Side-chain swaps in a minibinder against holo-ACP synthase

The target is holo-ACP synthase from Pseudomonas aeruginosa.

Target sequence: MPESIIKGHGLDIVDVDEFATLFSGEKITFLSRYFTEKELSATPNDQRRFSRLAGRFAAKEATLKALMTAWGDGVSFTDVEILNHSTGAPWVRLHRKLDALAKDKGISEFHISISHTEKLAVASSIAISAS

Starting binder: MSSKEKFEKEFEEFMRKEVEKYLKGSKSEDSFDKLEDKLLKKLRELMDKYGVSSSDFQLKFISFMILVDSQ

Modelled complex:
Amino acid sequence: MPESIIKGHGLDIVDVDEFATLFSGEKITFLSRYFTEKELSATPNDQRRFSRLAGRFAAKEATLKALMTAWGDGVSFTDVEILNHSTGAPWVRLHRKLDALAKDKGISEFHISISHTEKLAVASSIAISAS
Amino acid sequence: MSSKEKFEKEFEEFMRKEVEKYLKGSKSEDSFDKLEDKLLKKLRELMDKYGVSSSDFQLKFISFMILVDSQ
């Protein structure tokens, strides 16, 4: 017997090299416009940092698509926070207008999957209702 | 001209006008945030008008905002 209803689904693909190039050199300071401090501190500063961040960026886009809304008009990239459970599995925390929108739509959680290669990061987000 | 090409042309023209205003005024984090919000609102408007997906332009938009900040 199903205990939840799918309210939306989003998918996004991000080119890892293009993403990394955007934030190279002095442009690294722009990461804080698109990621929270918690997201940045939780991402290890190793060779795969940008593929992981590209995956989280894709997850933000996928989640916005699952909500059937768009960036702008008071909705920023940091209003979708992609975090990890102790198991390593990703999960979503929404802020401000997006949190209110999700509640208005009866959405209680998002199921997220992120995968990446050296070249591409892919994410899906499924919006789930409690009822 | 395709719907995507019309979208890109109209958005580029809007961006050019707004960036010119921004560069002539007092630059601050607040004015940069307002520019970004205005451009994102217009982006959404034009995507709806021409039926274009948002995912195609997010990195291009971010690239442009980074370029504007470097001026």

All structures and outcomes here are computed rather than measured, and real binding may differ.

Here M65R with I66G lowers predicted binding relative to the starting design, our first reference. Both sit in binder helix 3, where M65 only grazes the target but I66 rests against target L22, K27 and F30. The variant cannot be placed reliably. Glycine removes a hydrophobic contact and tends to loosen helices, though the arginine may share the blame.

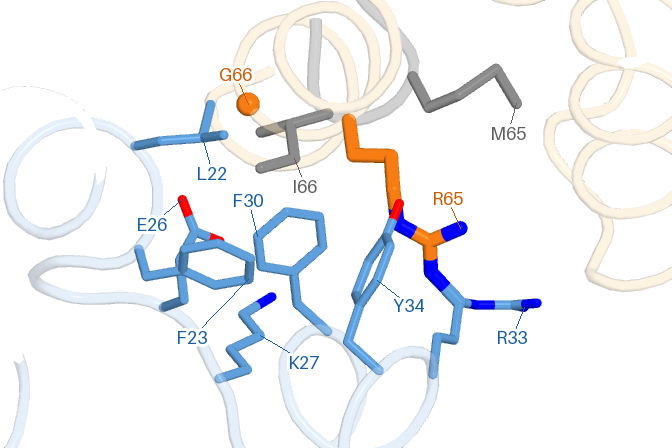
M65R and I66G near target L22, K27, F30 and Y34, with old side chains gray, new ones orange and target residues blue. Throughout, dashed lines are the polar contacts of just the one model drawn; only those that persist from model to model count as bonds in the text.

With F32Y, L40A and I62L, modelled binding drops. In binder helix 2, F32 meets target F30 and R33, and L40 meets target W71 and G72. In helix 3, I62 nestles among target L22, F23, Y34 and F57. Three hydrophobic contacts change together, and no trustworthy complex emerges to show which matters most.

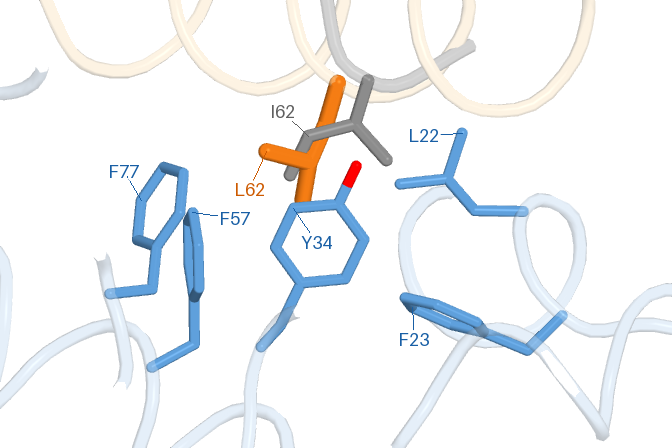
I62L among target L22, F23, Y34 and F57.

Q58L appears to improve predicted binding and becomes the reference. The helix 3 glutamine lies against target F57 and E61, whereas leucine reaches target F57, W71 and F77. A nonpolar side chain plausibly suits these aromatic rings better than an amide. The gain comes even though binder K41 loses its salt bridge to target D73.

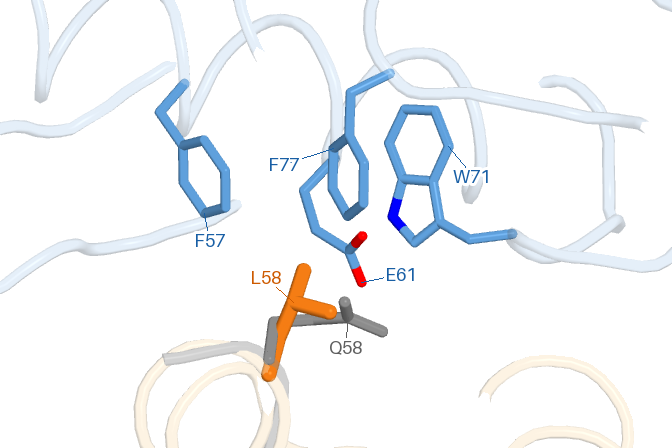
Q58L beside target F57, E61, W71 and F77.

L40Y in the binder is expected to lower affinity for the target. Where leucine covers target W71 and G72, tyrosine contacts A70, W71 and F77 and hydrogen-bonds to E61. Salt bridges form elsewhere, but binder D37 loses its packing against target D73 and its hydrogen bond to the G74 backbone. In this setting, fitting the ring may disturb the hold on that loop.

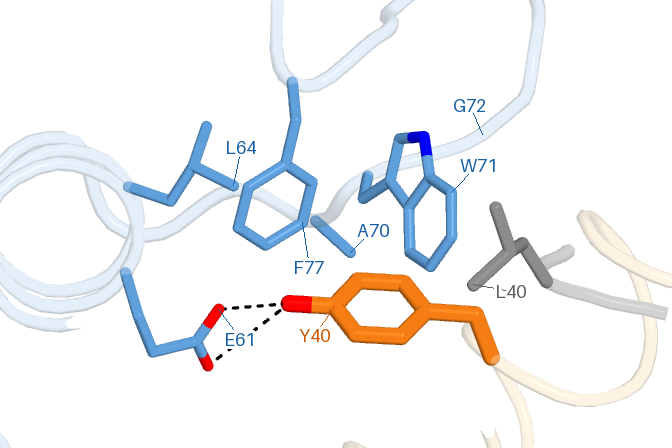
L40Y with target E61, A70, W71, G72 and F77.

Here L40H, L58I and I66D together lower predicted binding sharply, leaving no dependable placement. Histidine brings polarity to the contact with target W71, and isoleucine changes the branching beside target F57. Aspartate puts a charge where binder I66 meets target L22, F23 and F30. Burying it would probably be costly, but its effect is not isolated.

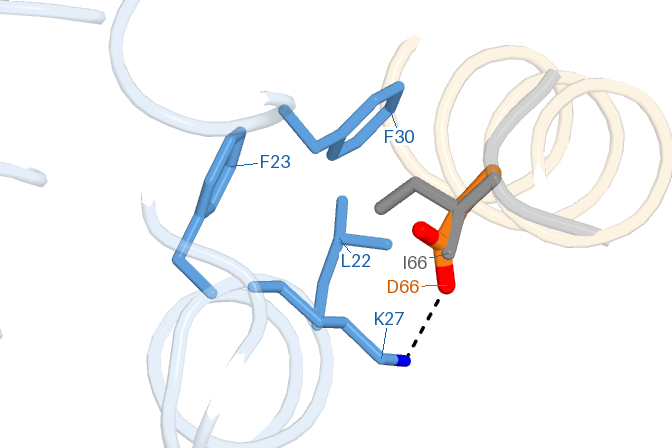
I66D near target L22, F23, K27 and F30.

With S55R, I62V and I66S, binding drops in the model, and the docking becomes uncertain. Along helix 3, a long arginine replaces the serine that hydrogen-bonds to target D12, valine shortens the side chain facing target L22, Y34 and F57, and serine offers little to target F30. Crowding and lost hydrophobic contact could both contribute.

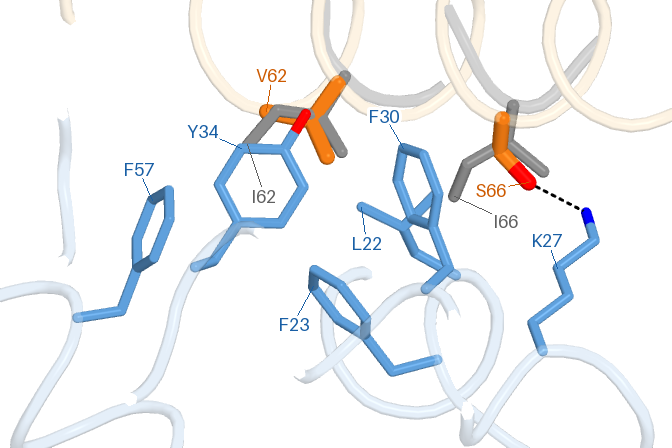
I62V and I66S near target L22, F30, Y34 and F57.

R44N, S54R and S63K appear to improve computed binding, and all three enter the reference. In helix 2, N44 trades the arginine's salt bridge with target D73 for a hydrogen bond to the W71 backbone. Binder loop position 54, previously without a steady partner, now pairs with target E61 and leans on W71. In helix 3, K63 makes fuller contact with target L22. The new charge pair is an appealing explanation, though any of the three could help.

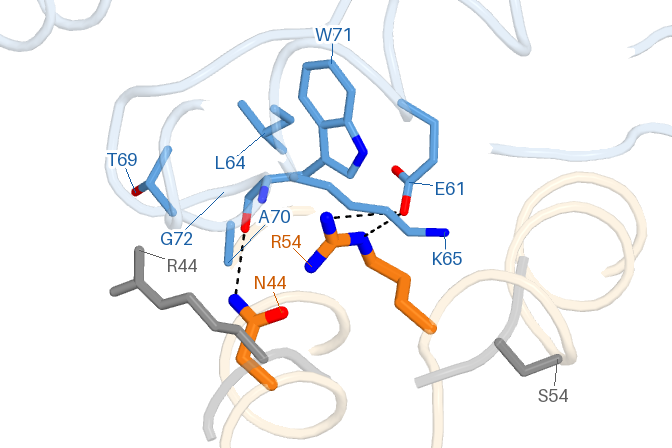
S54R and R44N with target E61, A70 and W71.

N44K, S55K and L59S in the binder are expected to lower affinity greatly. The model finds no convincing arrangement. In the reference, binder N44 bonds to the target W71 backbone, S55 bonds to target D12 and K65, and L59 sits among target E18, F19, L22 and F57. Serine likely leaves that patch underfilled, while binder K55 may repel target K65.

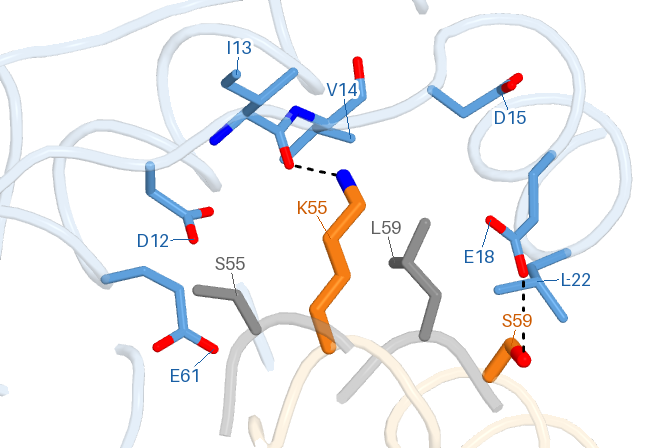
L59S and S55K near target D12, E18, L22 and E61.

Here R54K, L58Q and K60R lower predicted binding. Binder K54 merely brushes target A70, giving up the arginine's salt bridge to E61, and binder R60 finds no lasting partner. Binder Q58 keeps its aromatic neighbours and adds a hydrogen bond to target E61. It also reverses a swap that helps on its own, so that bond probably does not repay the lost hydrophobicity.

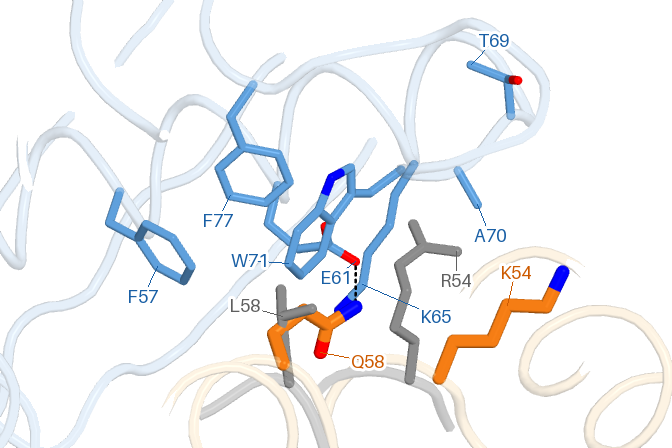
L58Q and R54K beside target F57, E61, A70 and W71.

With D37E, N44S and R54T, modelled binding falls. In helix 2, E37 keeps the bond to the target D73 backbone and adds one to G74, while S44 preserves the asparagine's contacts. Binder T54 hydrogen-bonds to target E61 but cannot form a salt bridge. That loss, along with the bond from binder S55 to target K65, may outweigh the additions.

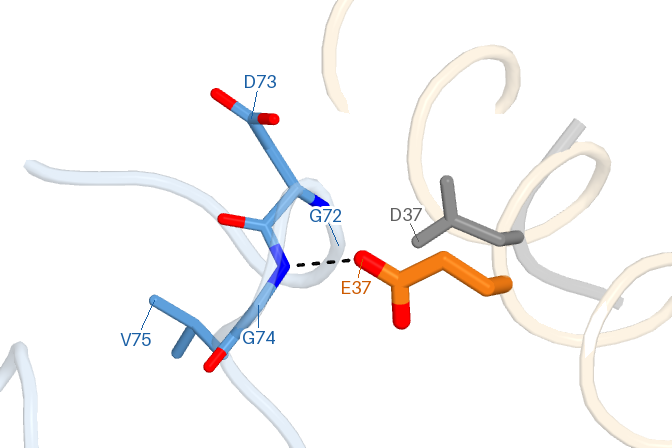
D37E beside target G72, D73 and G74.

L40I, K41R and D69A appear to leave predicted binding about the same, so the reference stands. Binder I40 keeps target W71 but loses G72, while binder R41 gains a salt bridge to target D73. In helix 3, A69 still touches target F30, suggesting that this contact needs no carboxylate. Gains and losses may simply cancel.

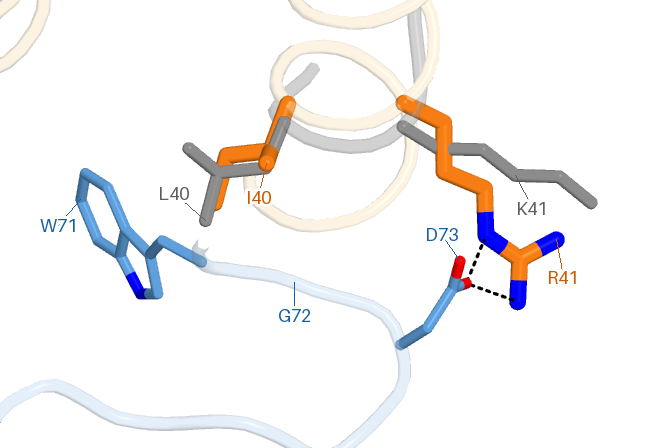
L40I and K41R with target W71, G72 and D73.

L59Q and I66N in the binder are expected to reduce affinity. Of the leucine's partners, target E18, F19, L22 and F57, glutamine retains only L22. Binder N66 hydrogen-bonds to target K27 and the L22 backbone but gives up packing against L22 and F23. These amides seem a poor exchange for hydrocarbon on a largely nonpolar surface.

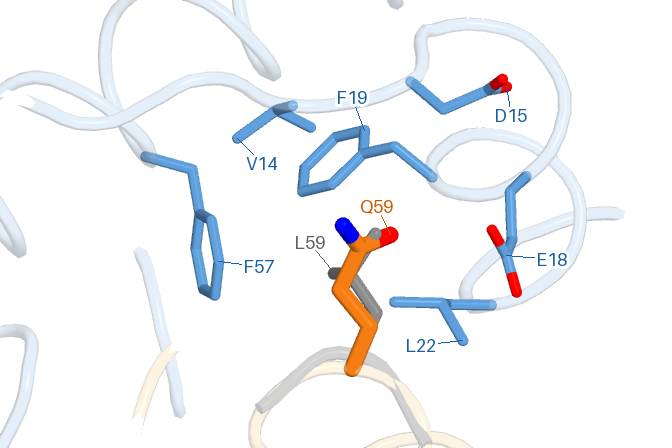
L59Q among target E18, F19, L22 and F57.

Here L40Y, S53D and S70E raise predicted binding and are carried forward. In the binder loop, D53 turns a glancing contact with target K65 into a salt bridge, despite the like charge of target E61 nearby. In helix 3, E70 newly pairs with target K27. Tyrosine now keeps the leucine's partners, target W71 and G72, without reaching E61. Since L40Y alone is unfavorable in the earlier background, either the new charges compensate or the ring fits better here.

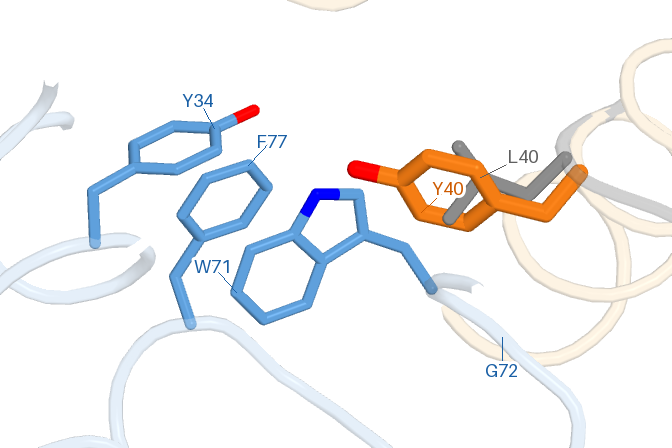
L40Y with target Y34, W71, G72 and F77.

With L58Q, L59F and I66H, computed binding drops. Binder Q58 loses contact with target E61, F59 adds target V14 to the leucine's partners, and H66 leaves target L22 and K27 for a hydrogen bond to E26. Polarity at binder positions 58 and 66 again looks costly, and the phenylalanine cannot be judged separately.

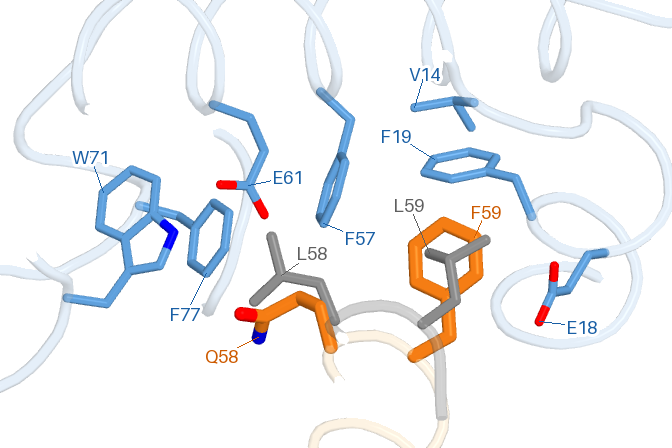
L59F and L58Q near target V14, F19, F57, E61 and F77.

D30E, K41R and M47A appear to improve modelled binding, giving a new reference. All lie in helix 2, but positions 30 and 47 make no consistent target contact before or after. Binder R41 gains a salt bridge to target D73. That may help, although the same bridge occurs in an earlier variant with no net gain, and indirect effects of the other swaps remain possible.

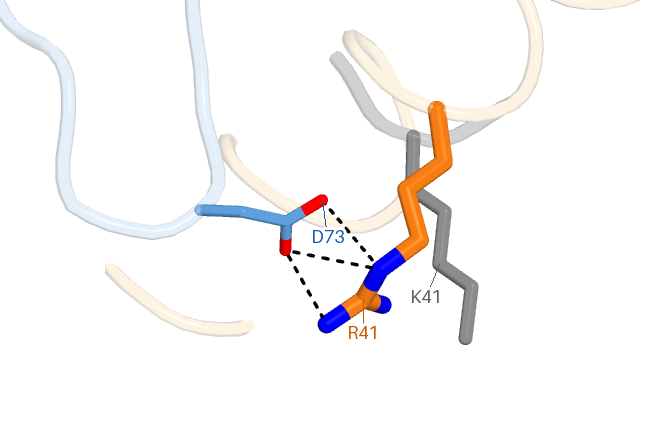
K41R beside target D73.

D33G, I62Y and E70F in the binder are expected to lower affinity severely. Binder Y62 loses target L22 and reaches F77, perhaps because the ring is too large for the isoleucine's place. Binder F70 lies against target E26, K27 and F30 but forfeits the salt bridge to K27. Glycine may weaken helix 2, where neighbouring F32 loses contact with target R33.

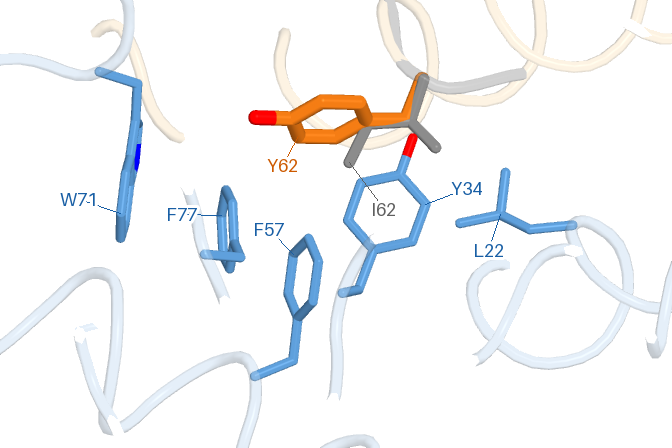
I62Y among target L22, Y34, F57 and F77.

Here F11L with D56P raises predicted binding, and both are kept. Neither position, 11 in helix 1 or 56 near the start of helix 3, holds a steady contact with the target before or after. Proline is often tolerated in a helix's first turn and might stiffen this one, but the contacts do not explain the gain.

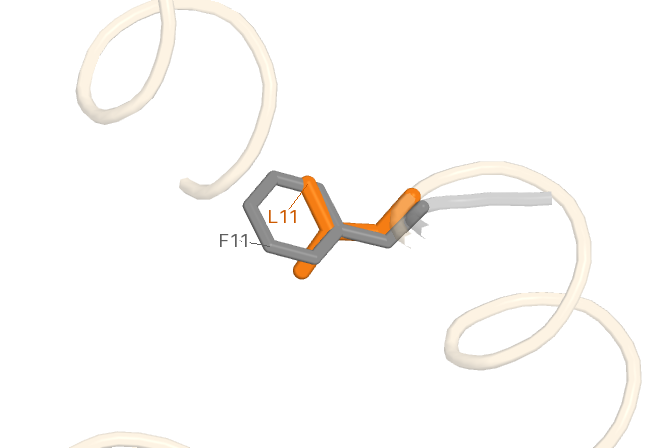
F11L, with no target residue close enough to be drawn.

With Y40S, S55G and K60Y, binding drops in the model. Binder S40 still touches target W71 but loses G72, and G55 gives up the serine's hydrogen bonds to target E61 and K65. Binder Y60, like the lysine, only skims target E18. The two smaller side chains probably account for the loss, in unknown shares.

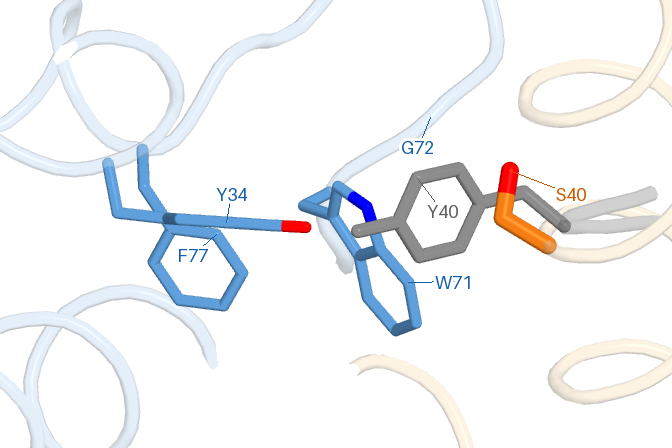
Y40S near target Y34, W71, G72 and F77.

The best design is the reference reached with F11L and D56P, and it is predicted to bind far better than the start. It also carries D30E, L40Y, K41R, R44N, M47A, S53D, S54R, Q58L, S63K and S70E.

Final binder: MSSKEKFEKELEEFMRKEVEKYLKGSKSEESFDKLEDKLYRKLNELADKYGVDRSPFLLKFIKFMILVDEQ

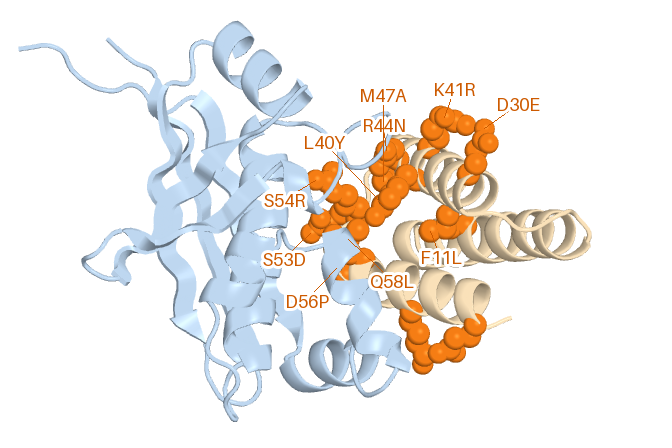
The whole final complex, with the target pale blue, the binder pale orange and side chains that differ from the start as orange spheres.

The predictions favor an aliphatic face on binder helix 3: L58 against target F57 and W71, L59 against target F19, L22 and F57, I62 among target L22, F23, Y34 and F57, and I66 against target L22 and F30. Only Q58L is shown to help by itself, so the other preferences are inferred from combined swaps.

Around that face, they favor matched polar groups. Binder D53, R54 and S55 supply an acid, an arginine and a small hydroxyl to target K65 and E61. On helix 2, F32 covers target F30, the acids D33 and E36 pair with target R33, and D37 and N44 bond to the backbone of target D73 and W71. Binder position 40 suits a sizeable hydrophobic side chain against target W71, with tyrosine depending on context. The salt bridges from binder R41 and E70 look less secure, as neither persists in the final model.

The predictions argue against small or polar residues at binder positions 58, 59 and 66, reshaping I62, and replacing R54 or S55. Above all, they discourage trading hydrophobic packing on helix 3 for extra hydrogen bonds.